Designing a minibinder against L-rhamnose mutarotase

The target is L-rhamnose mutarotase from Pseudomonadota.

Target sequence: MSTKRYAMAVKLKDEKRDFYLKNHQNVWPEVLSELKKIKIKNYSIYLKEDFMFGYLEYDGDNFDHDMGEMQKIPIVDKWTKLMVDCFNPFPKNEDNNSWVMMDEIFYME

Starting binder sequence: SDAGLTPDERRRKRAADELFSLTAKAAKAGSEEERRRYVEQGIEILERNPDLNDGDYVVNFVEYVEYLGDPEHVRRAVAAKLAMQ

Predicted starting complex, target first:
Amino acid sequence: MSTKRYAMAVKLKDEKRDFYLKNHQNVWPEVLSELKKIKIKNYSIYLKEDFMFGYLEYDGDNFDHDMGEMQKIPIVDKWTKLMVDCFNPFPKNEDNNSWVMMDEIFYME
Amino acid sequence: SDAGLTPDERRRKRAADELFSLTAKAAKAGSEEERRRYVEQGIEILERNPDLNDGDYVVNFVEYVEYLGDPEHVRRAVAAKLAMQ
């Protein structure tokens, strides 16, 4: 079974930059544990200016379902809300301040 | 850097930084007793610094305390947060 790849993008509020970065150097262990339970691996987040890009790999069977169930867990819900509060929407997505999923346009193994 | 900060601003910045550190330590604690000590230290910071605004670090700590669910810790942390100016 092949690993599925997901990439996502979002912008970061300038005034939340330090808070966001400090939290990602100290991610709550319960959040990391839940990500591992649903078979997420090689999850990385990159920042340039106010642009953030996330990349993760997924070894499970139904990503949307697994993510949806994980987000219902109270500690994950609290963490997600704190992190999402740091995001700016893209100009064309002013009502959506969450990660925007990206299309994979090139892959080489 | 602390350059250009008043003594009160420096105190508040140090308190906020310590509160974040205690939240991280509580989250990574190896025992319930250790976790409780970090949480109690964080609550004391809130109680002794009522001029910390209701900012990101305060919300971060209080959300984690609420998740842990100890009724006395929640009562103290929420009361201290509500008392902030």

All structures and binding outcomes here are computed predictions, and none comes from an experiment.

1. What does A to V at position 24, on the binder's first helix, do? It is predicted to stabilize the complex. Both side chains rest against target N26, which the larger valine may cover better. Elsewhere, binder E63 gains a contact with target L82, while binder K28 loses its hydrogen bond to target N26. This variant becomes the running best.

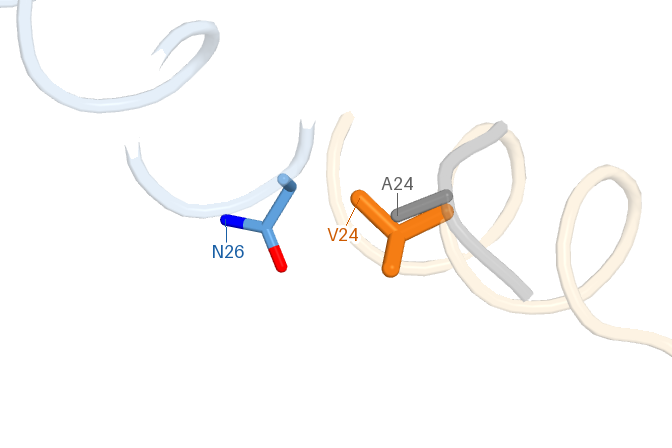
A to V at binder position 24 beside target N26, with the old side chain in gray, the new one in orange and the target in blue. Each close-up shows one of several predicted models, with close polar atoms joined by dashes; some don't hold up in repeat predictions, and the text doesn't count them.

2. How does Y to V at position 67, on the binder's third helix, fare? The variant is expected to be a weaker binder than the running best. Tyrosine lies against target E30, I75 and K78, and a short, branched valine probably cannot span them. The variant has no reliable placement on the target, so its contacts are unknown.

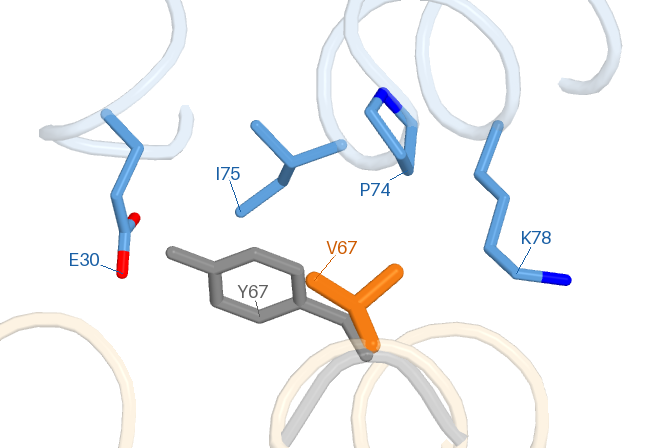
Y to V at binder position 67, with target E30, P74, I75 and K78.

3. What follows from combining A to V at position 27 with Y to F at position 64? The pair is predicted to destabilize the complex greatly. Binder A27, on the first helix, only grazes target P29. Binder Y64, on the third, contacts target W28 and I75 and hydrogen-bonds to E30. Losing the tyrosine hydroxyl is a plausible cause, but the new geometry is uncertain and this trial cannot separate the edits.

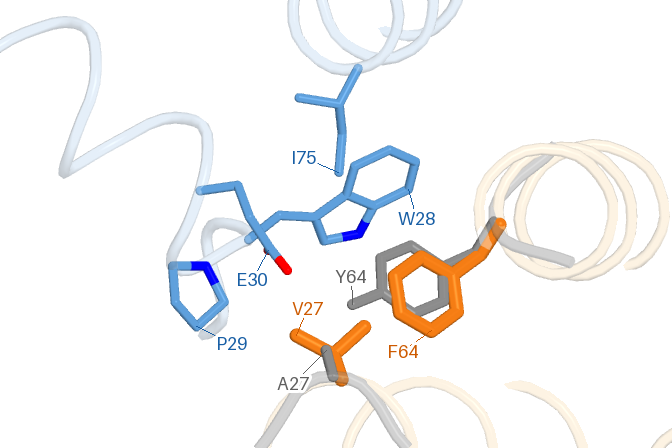
A to V at binder position 27 and Y to F at position 64, with target W28, P29, E30 and I75.

4. What is the effect of E to R at position 63, on the third helix? It is computed to be highly unfavorable. Glutamate forms a salt bridge with target K78 and touches L82. Arginine's contacts cannot be assigned, but reversing the charge probably turns attraction to that lysine into repulsion.

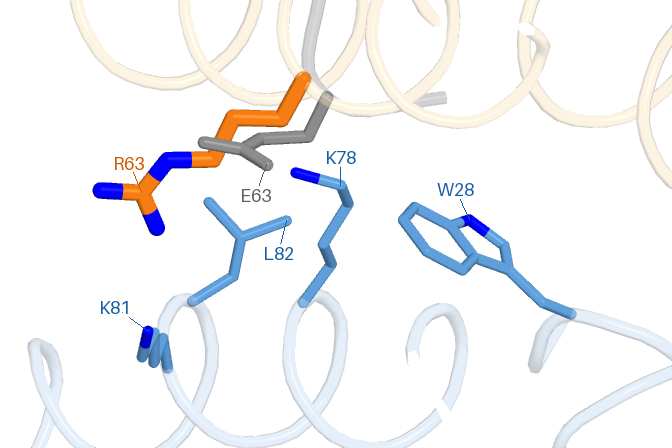
E to R at binder position 63, with target W28, K78, K81 and L82.

5. How does the binder respond to Y to V at position 64? It is predicted to bind far more weakly, with no dependable bound structure. Valine has neither the ring that meets target W28 and I75 nor the hydroxyl that bonds to E30, so both kinds of interaction probably suffer.

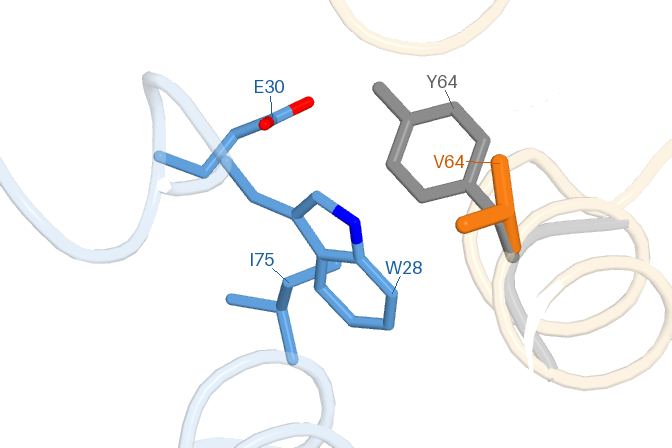
Y to V at binder position 64, overlaid on the earlier design's pose, with target W28, E30 and I75.

6. What about Y to F at position 64 alone? This edit is predicted to be strongly deleterious, even without the valine at position 27 from trial 3. Phenylalanine keeps a ring that could meet target W28 and I75 and lacks only the hydroxyl. Although its placement is unresolved, the comparison suggests that the hydrogen bond to target E30 matters greatly.

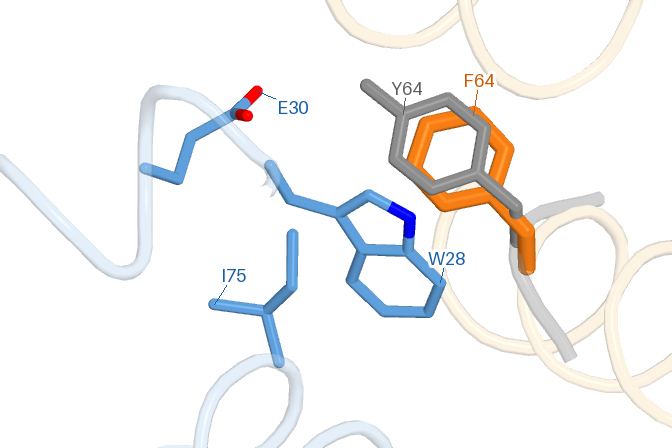
Y to F at binder position 64, with target W28, E30 and I75.

7. What happens with D to Y at position 56, on the third helix? The result is expected to be a much weaker binder. Aspartate touches target K16 and F19 and forms a salt bridge with K16, though it also sits near the negative target D85. Tyrosine would remove that repulsion, but the lost bridge or added bulk probably costs more. Where its ring would settle is unclear.

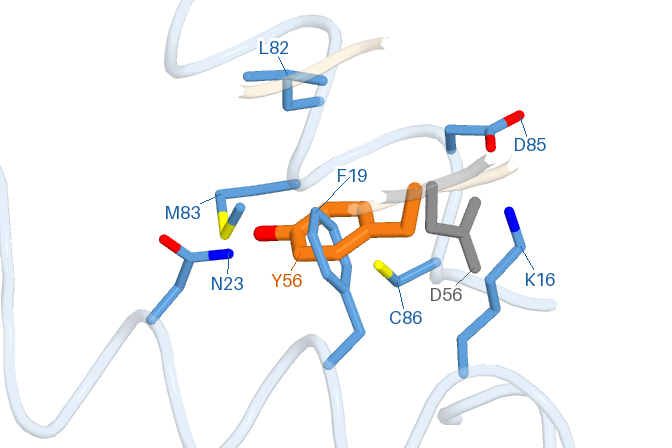
D to Y at binder position 56, overlaid on the earlier design's pose, with target residues including K16, F19 and D85.

8. How does Y to R at position 67 compare with the running best? It is computed to be very unfavorable. Arginine could in principle pair with target E30, but no trustworthy arrangement emerges. A flexible, positive chain may be a poor substitute for a ring lying against target I75 and the positive K78.

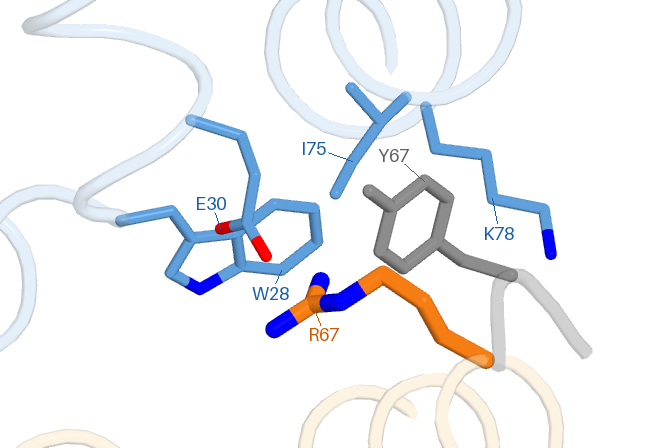
Y to R at binder position 67, with target W28, E30, I75 and K78.

9. What comes of E to W at position 66, on the third helix? The edit is predicted to destabilize the complex severely. Like binder E63, this glutamate forms a salt bridge with target K78. The bound geometry becomes uncertain with tryptophan, whose large neutral surface apparently cannot replace the charge pairing.

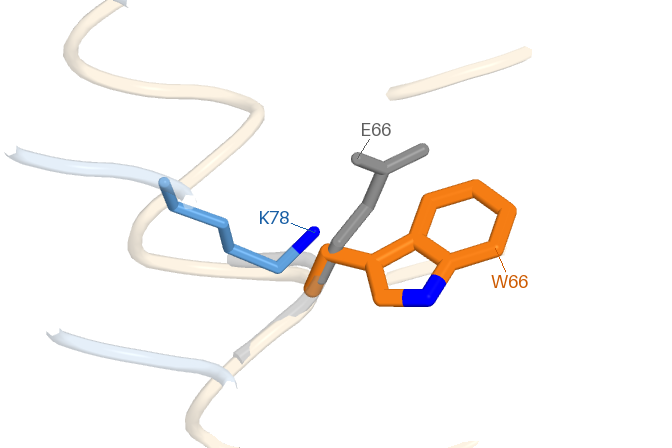
E to W at binder position 66, with target K78.

10. What if A to F at position 27 accompanies N to I at position 60? This variant is predicted to bind much more weakly and cannot be placed reliably. Binder A27 lies at the edge of target P29, and binder N60, on the third helix, rests on target F19. Crowding from the new ring or loss of the polar amide could be responsible, but neither edit is isolated.

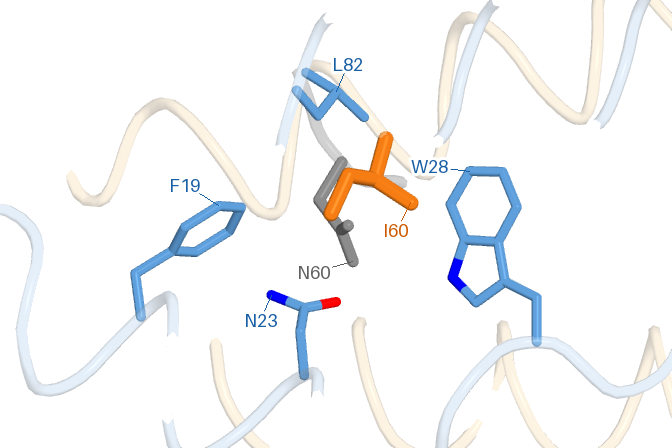
N to I at binder position 60, with target F19, N23, W28 and L82.

11. What does Y to H at position 67 do? It is predicted to stabilize the complex greatly. Histidine keeps tyrosine's contacts with target E30, I75 and K78 and adds a hydrogen bond to E30. Its compact polar ring seems to combine packing and bonding geometry in a way that tyrosine, valine and arginine do not. Elsewhere, binder A27 settles against target P29, and binder N60 gains a hydrogen bond to target N23. The running best now carries V24 and H67.

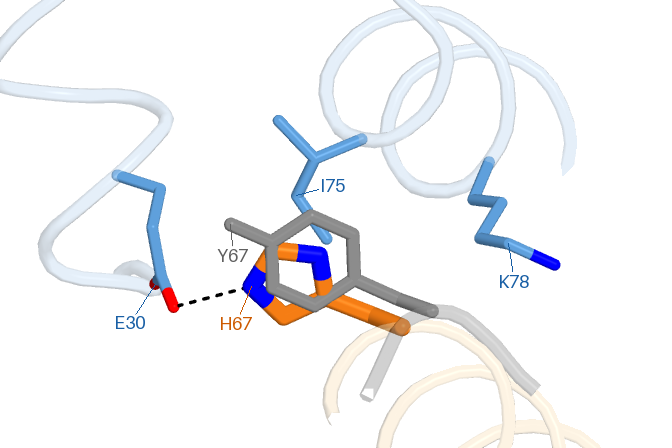
Y to H at binder position 67, with target E30, I75 and K78.

12. How does F to E at position 20, on the first helix, turn out? It is predicted to be highly deleterious. Phenylalanine lies across target K22, N23 and N26. These polar residues might seem to suit glutamate, but the outcome suggests that a broad ring covering them matters more than a possible charge pair. Glutamate's own contacts remain undetermined.

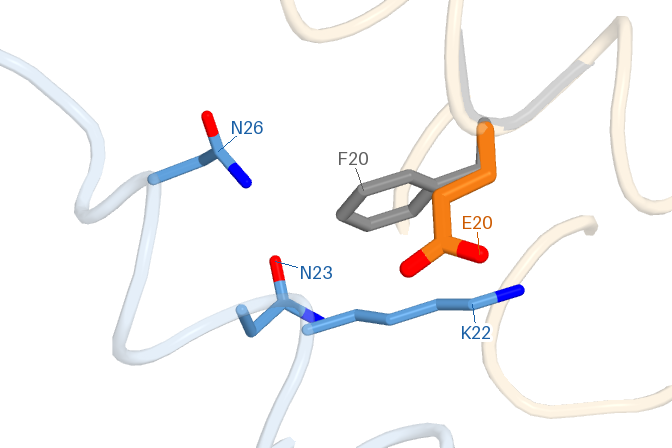
F to E at binder position 20, overlaid on the earlier design's pose, with target K22, N23 and N26.

13. What results from K to T at position 28 together with G to R at position 55? The pair is predicted to be beneficial. On the first helix, the lysine only brushes target N26, and threonine touches target P29 just as lightly. On the third, neither residue at position 55 has a persistent target contact. The contacts do not explain the gain, and neither edit can take sole credit. Both join V24 and H67 in the running best.

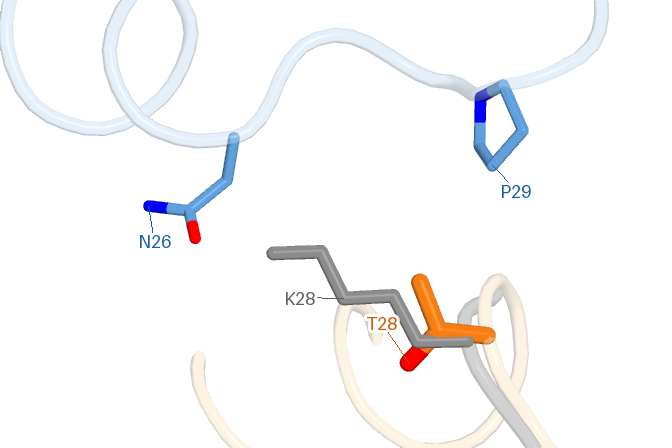
K to T at binder position 28, with target N26 and P29.

14. Where does Y to R at position 64 lead? The variant is expected to be a weaker binder than the running best. Tyrosine here nestles against target W28, E30 and I75 and hydrogen-bonds to E30. Arginine forms a salt bridge with E30 but loses the packing. Taken with the valine and phenylalanine trials, this suggests that the site favors a ring and a polar tip together.

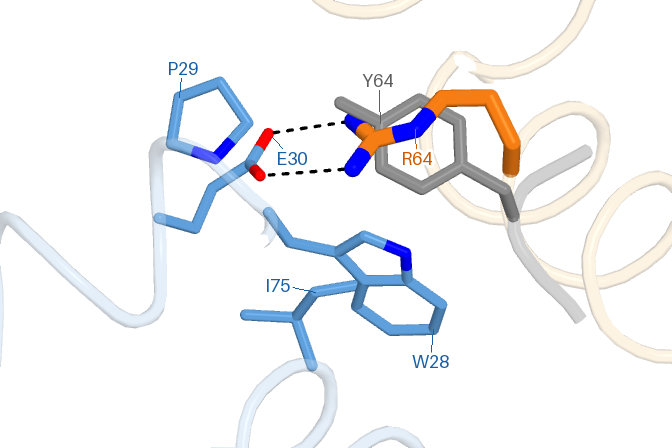
Y to R at binder position 64, with target W28, P29, E30 and I75.

15. What is the outcome of Y to N at position 57, on the third helix? It is computed to be strongly unfavorable. Tyrosine leans on target F19 and K22, whose ring and long carbon chain suit an aromatic neighbor. Asparagine is probably too small and polar to fill that role, though its position is not established.

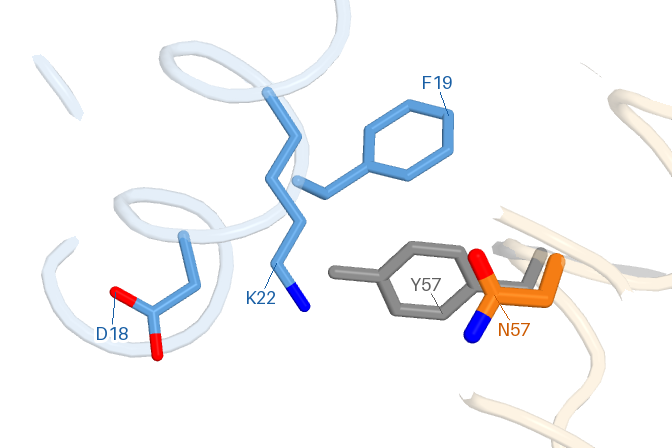
Y to N at binder position 57, with target D18, F19 and K22.

16. How does N to Y at position 60 affect the design? It is predicted to bind far more weakly. Asparagine now both touches target F19 and hydrogen-bonds to target N23. No clear bound arrangement emerges for tyrosine, which may be too large to preserve that fit.

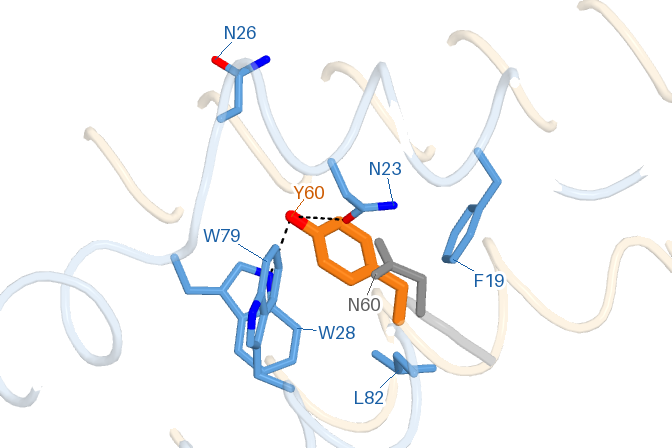
N to Y at binder position 60, with target residues including F19, N23, W28 and L82.

17. What does D to I at position 17, on the first helix, bring? It is predicted to destabilize the complex. Aspartate forms a salt bridge with target K22, whereas isoleucine makes no lasting contact with the target. The missing charge pair is the likely cost.

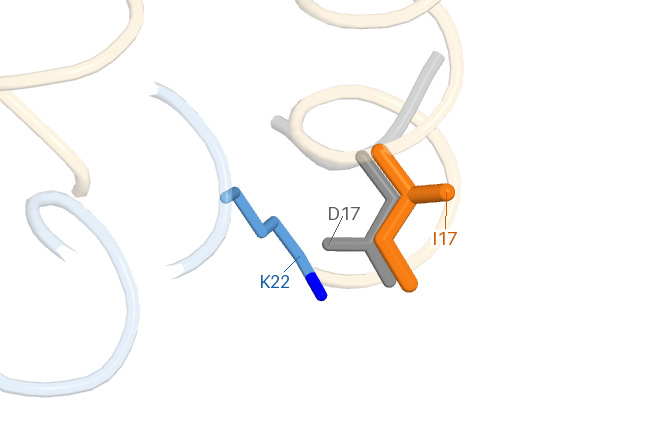
D to I at binder position 17, with target K22.

18. How about N to E at position 60? The edit is predicted to be severely deleterious, and it leaves the binder's placement in doubt. Glutamate is longer than asparagine, is charged and cannot donate a hydrogen bond through its side chain. The space beside target F19 and N23 seems to prefer a small neutral amide, which also fits the variants carrying isoleucine and tyrosine.

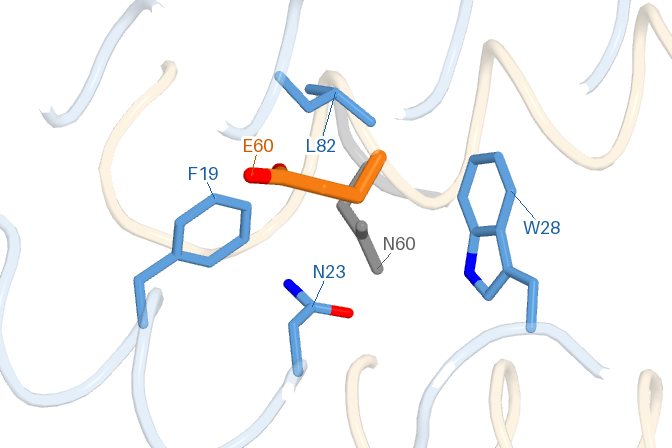
N to E at binder position 60, overlaid on the earlier design's pose, with target F19, N23, W28 and L82.

19. What happens with Y to R at position 57? The variant is expected to be a much weaker binder. Its contacts are uncertain, but arginine removes the ring that lies against target F19 and K22 and may bring positive charge close to that lysine. As with asparagine, lost aromatic packing is a likely explanation.

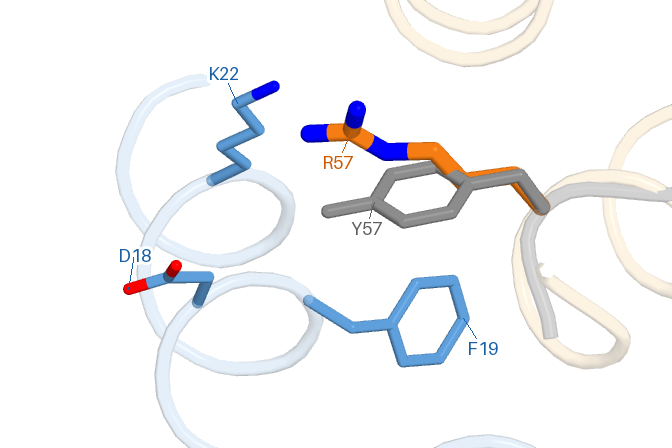
Y to R at binder position 57, overlaid on the earlier design's pose, with target D18, F19 and K22.

The best design overall comes from trial 13. It carries A to V at position 24, K to T at position 28, G to R at position 55 and Y to H at position 67. It is predicted to bind far more tightly than the starting design, and its interface is modelled with confidence.

Final binder sequence: SDAGLTPDERRRKRAADELFSLTVKAATAGSEEERRRYVEQGIEILERNPDLNDRDYVVNFVEYVEHLGDPEHVRRAVAAKLAMQ

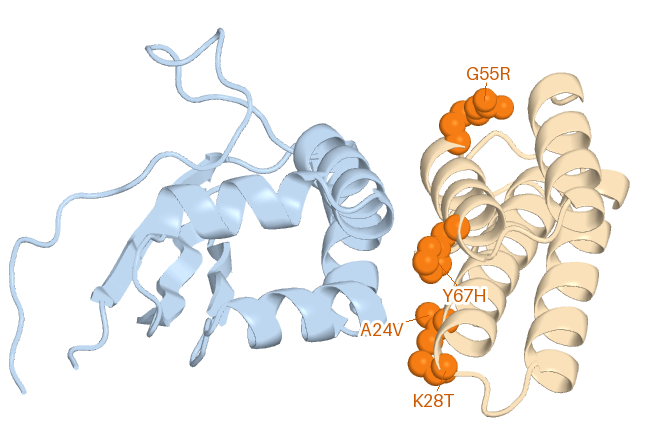
The whole final complex, with the target in pale blue, the binder in pale orange and the side chains that differ from the start as orange spheres.

Against this target, the predictions favor an interface built on the binder's first and third helices, with rings supplying much of the packing. Binder F20 covers target K22, N23 and N26, and binder Y57 meets target F19 and K22. Near target E30 and I75, the favored rings also form hydrogen bonds: tyrosine at binder position 64 and histidine at 67 both engage E30. Smaller side chains complete the fit, with binder V24 against target N26, binder V59 against target L82, and the neutral amide of binder N60 beside target F19 and N23.

The predictions also favor acidic side chains facing the target's lysines: binder D17 with target K22, binder D56 with target K16, and binder E63 and E66 with target K78. They argue against removing or reversing those charges, replacing the interface rings with short or charged side chains, dropping the hydroxyl at binder position 64, and adding bulk or negative charge at binder position 60.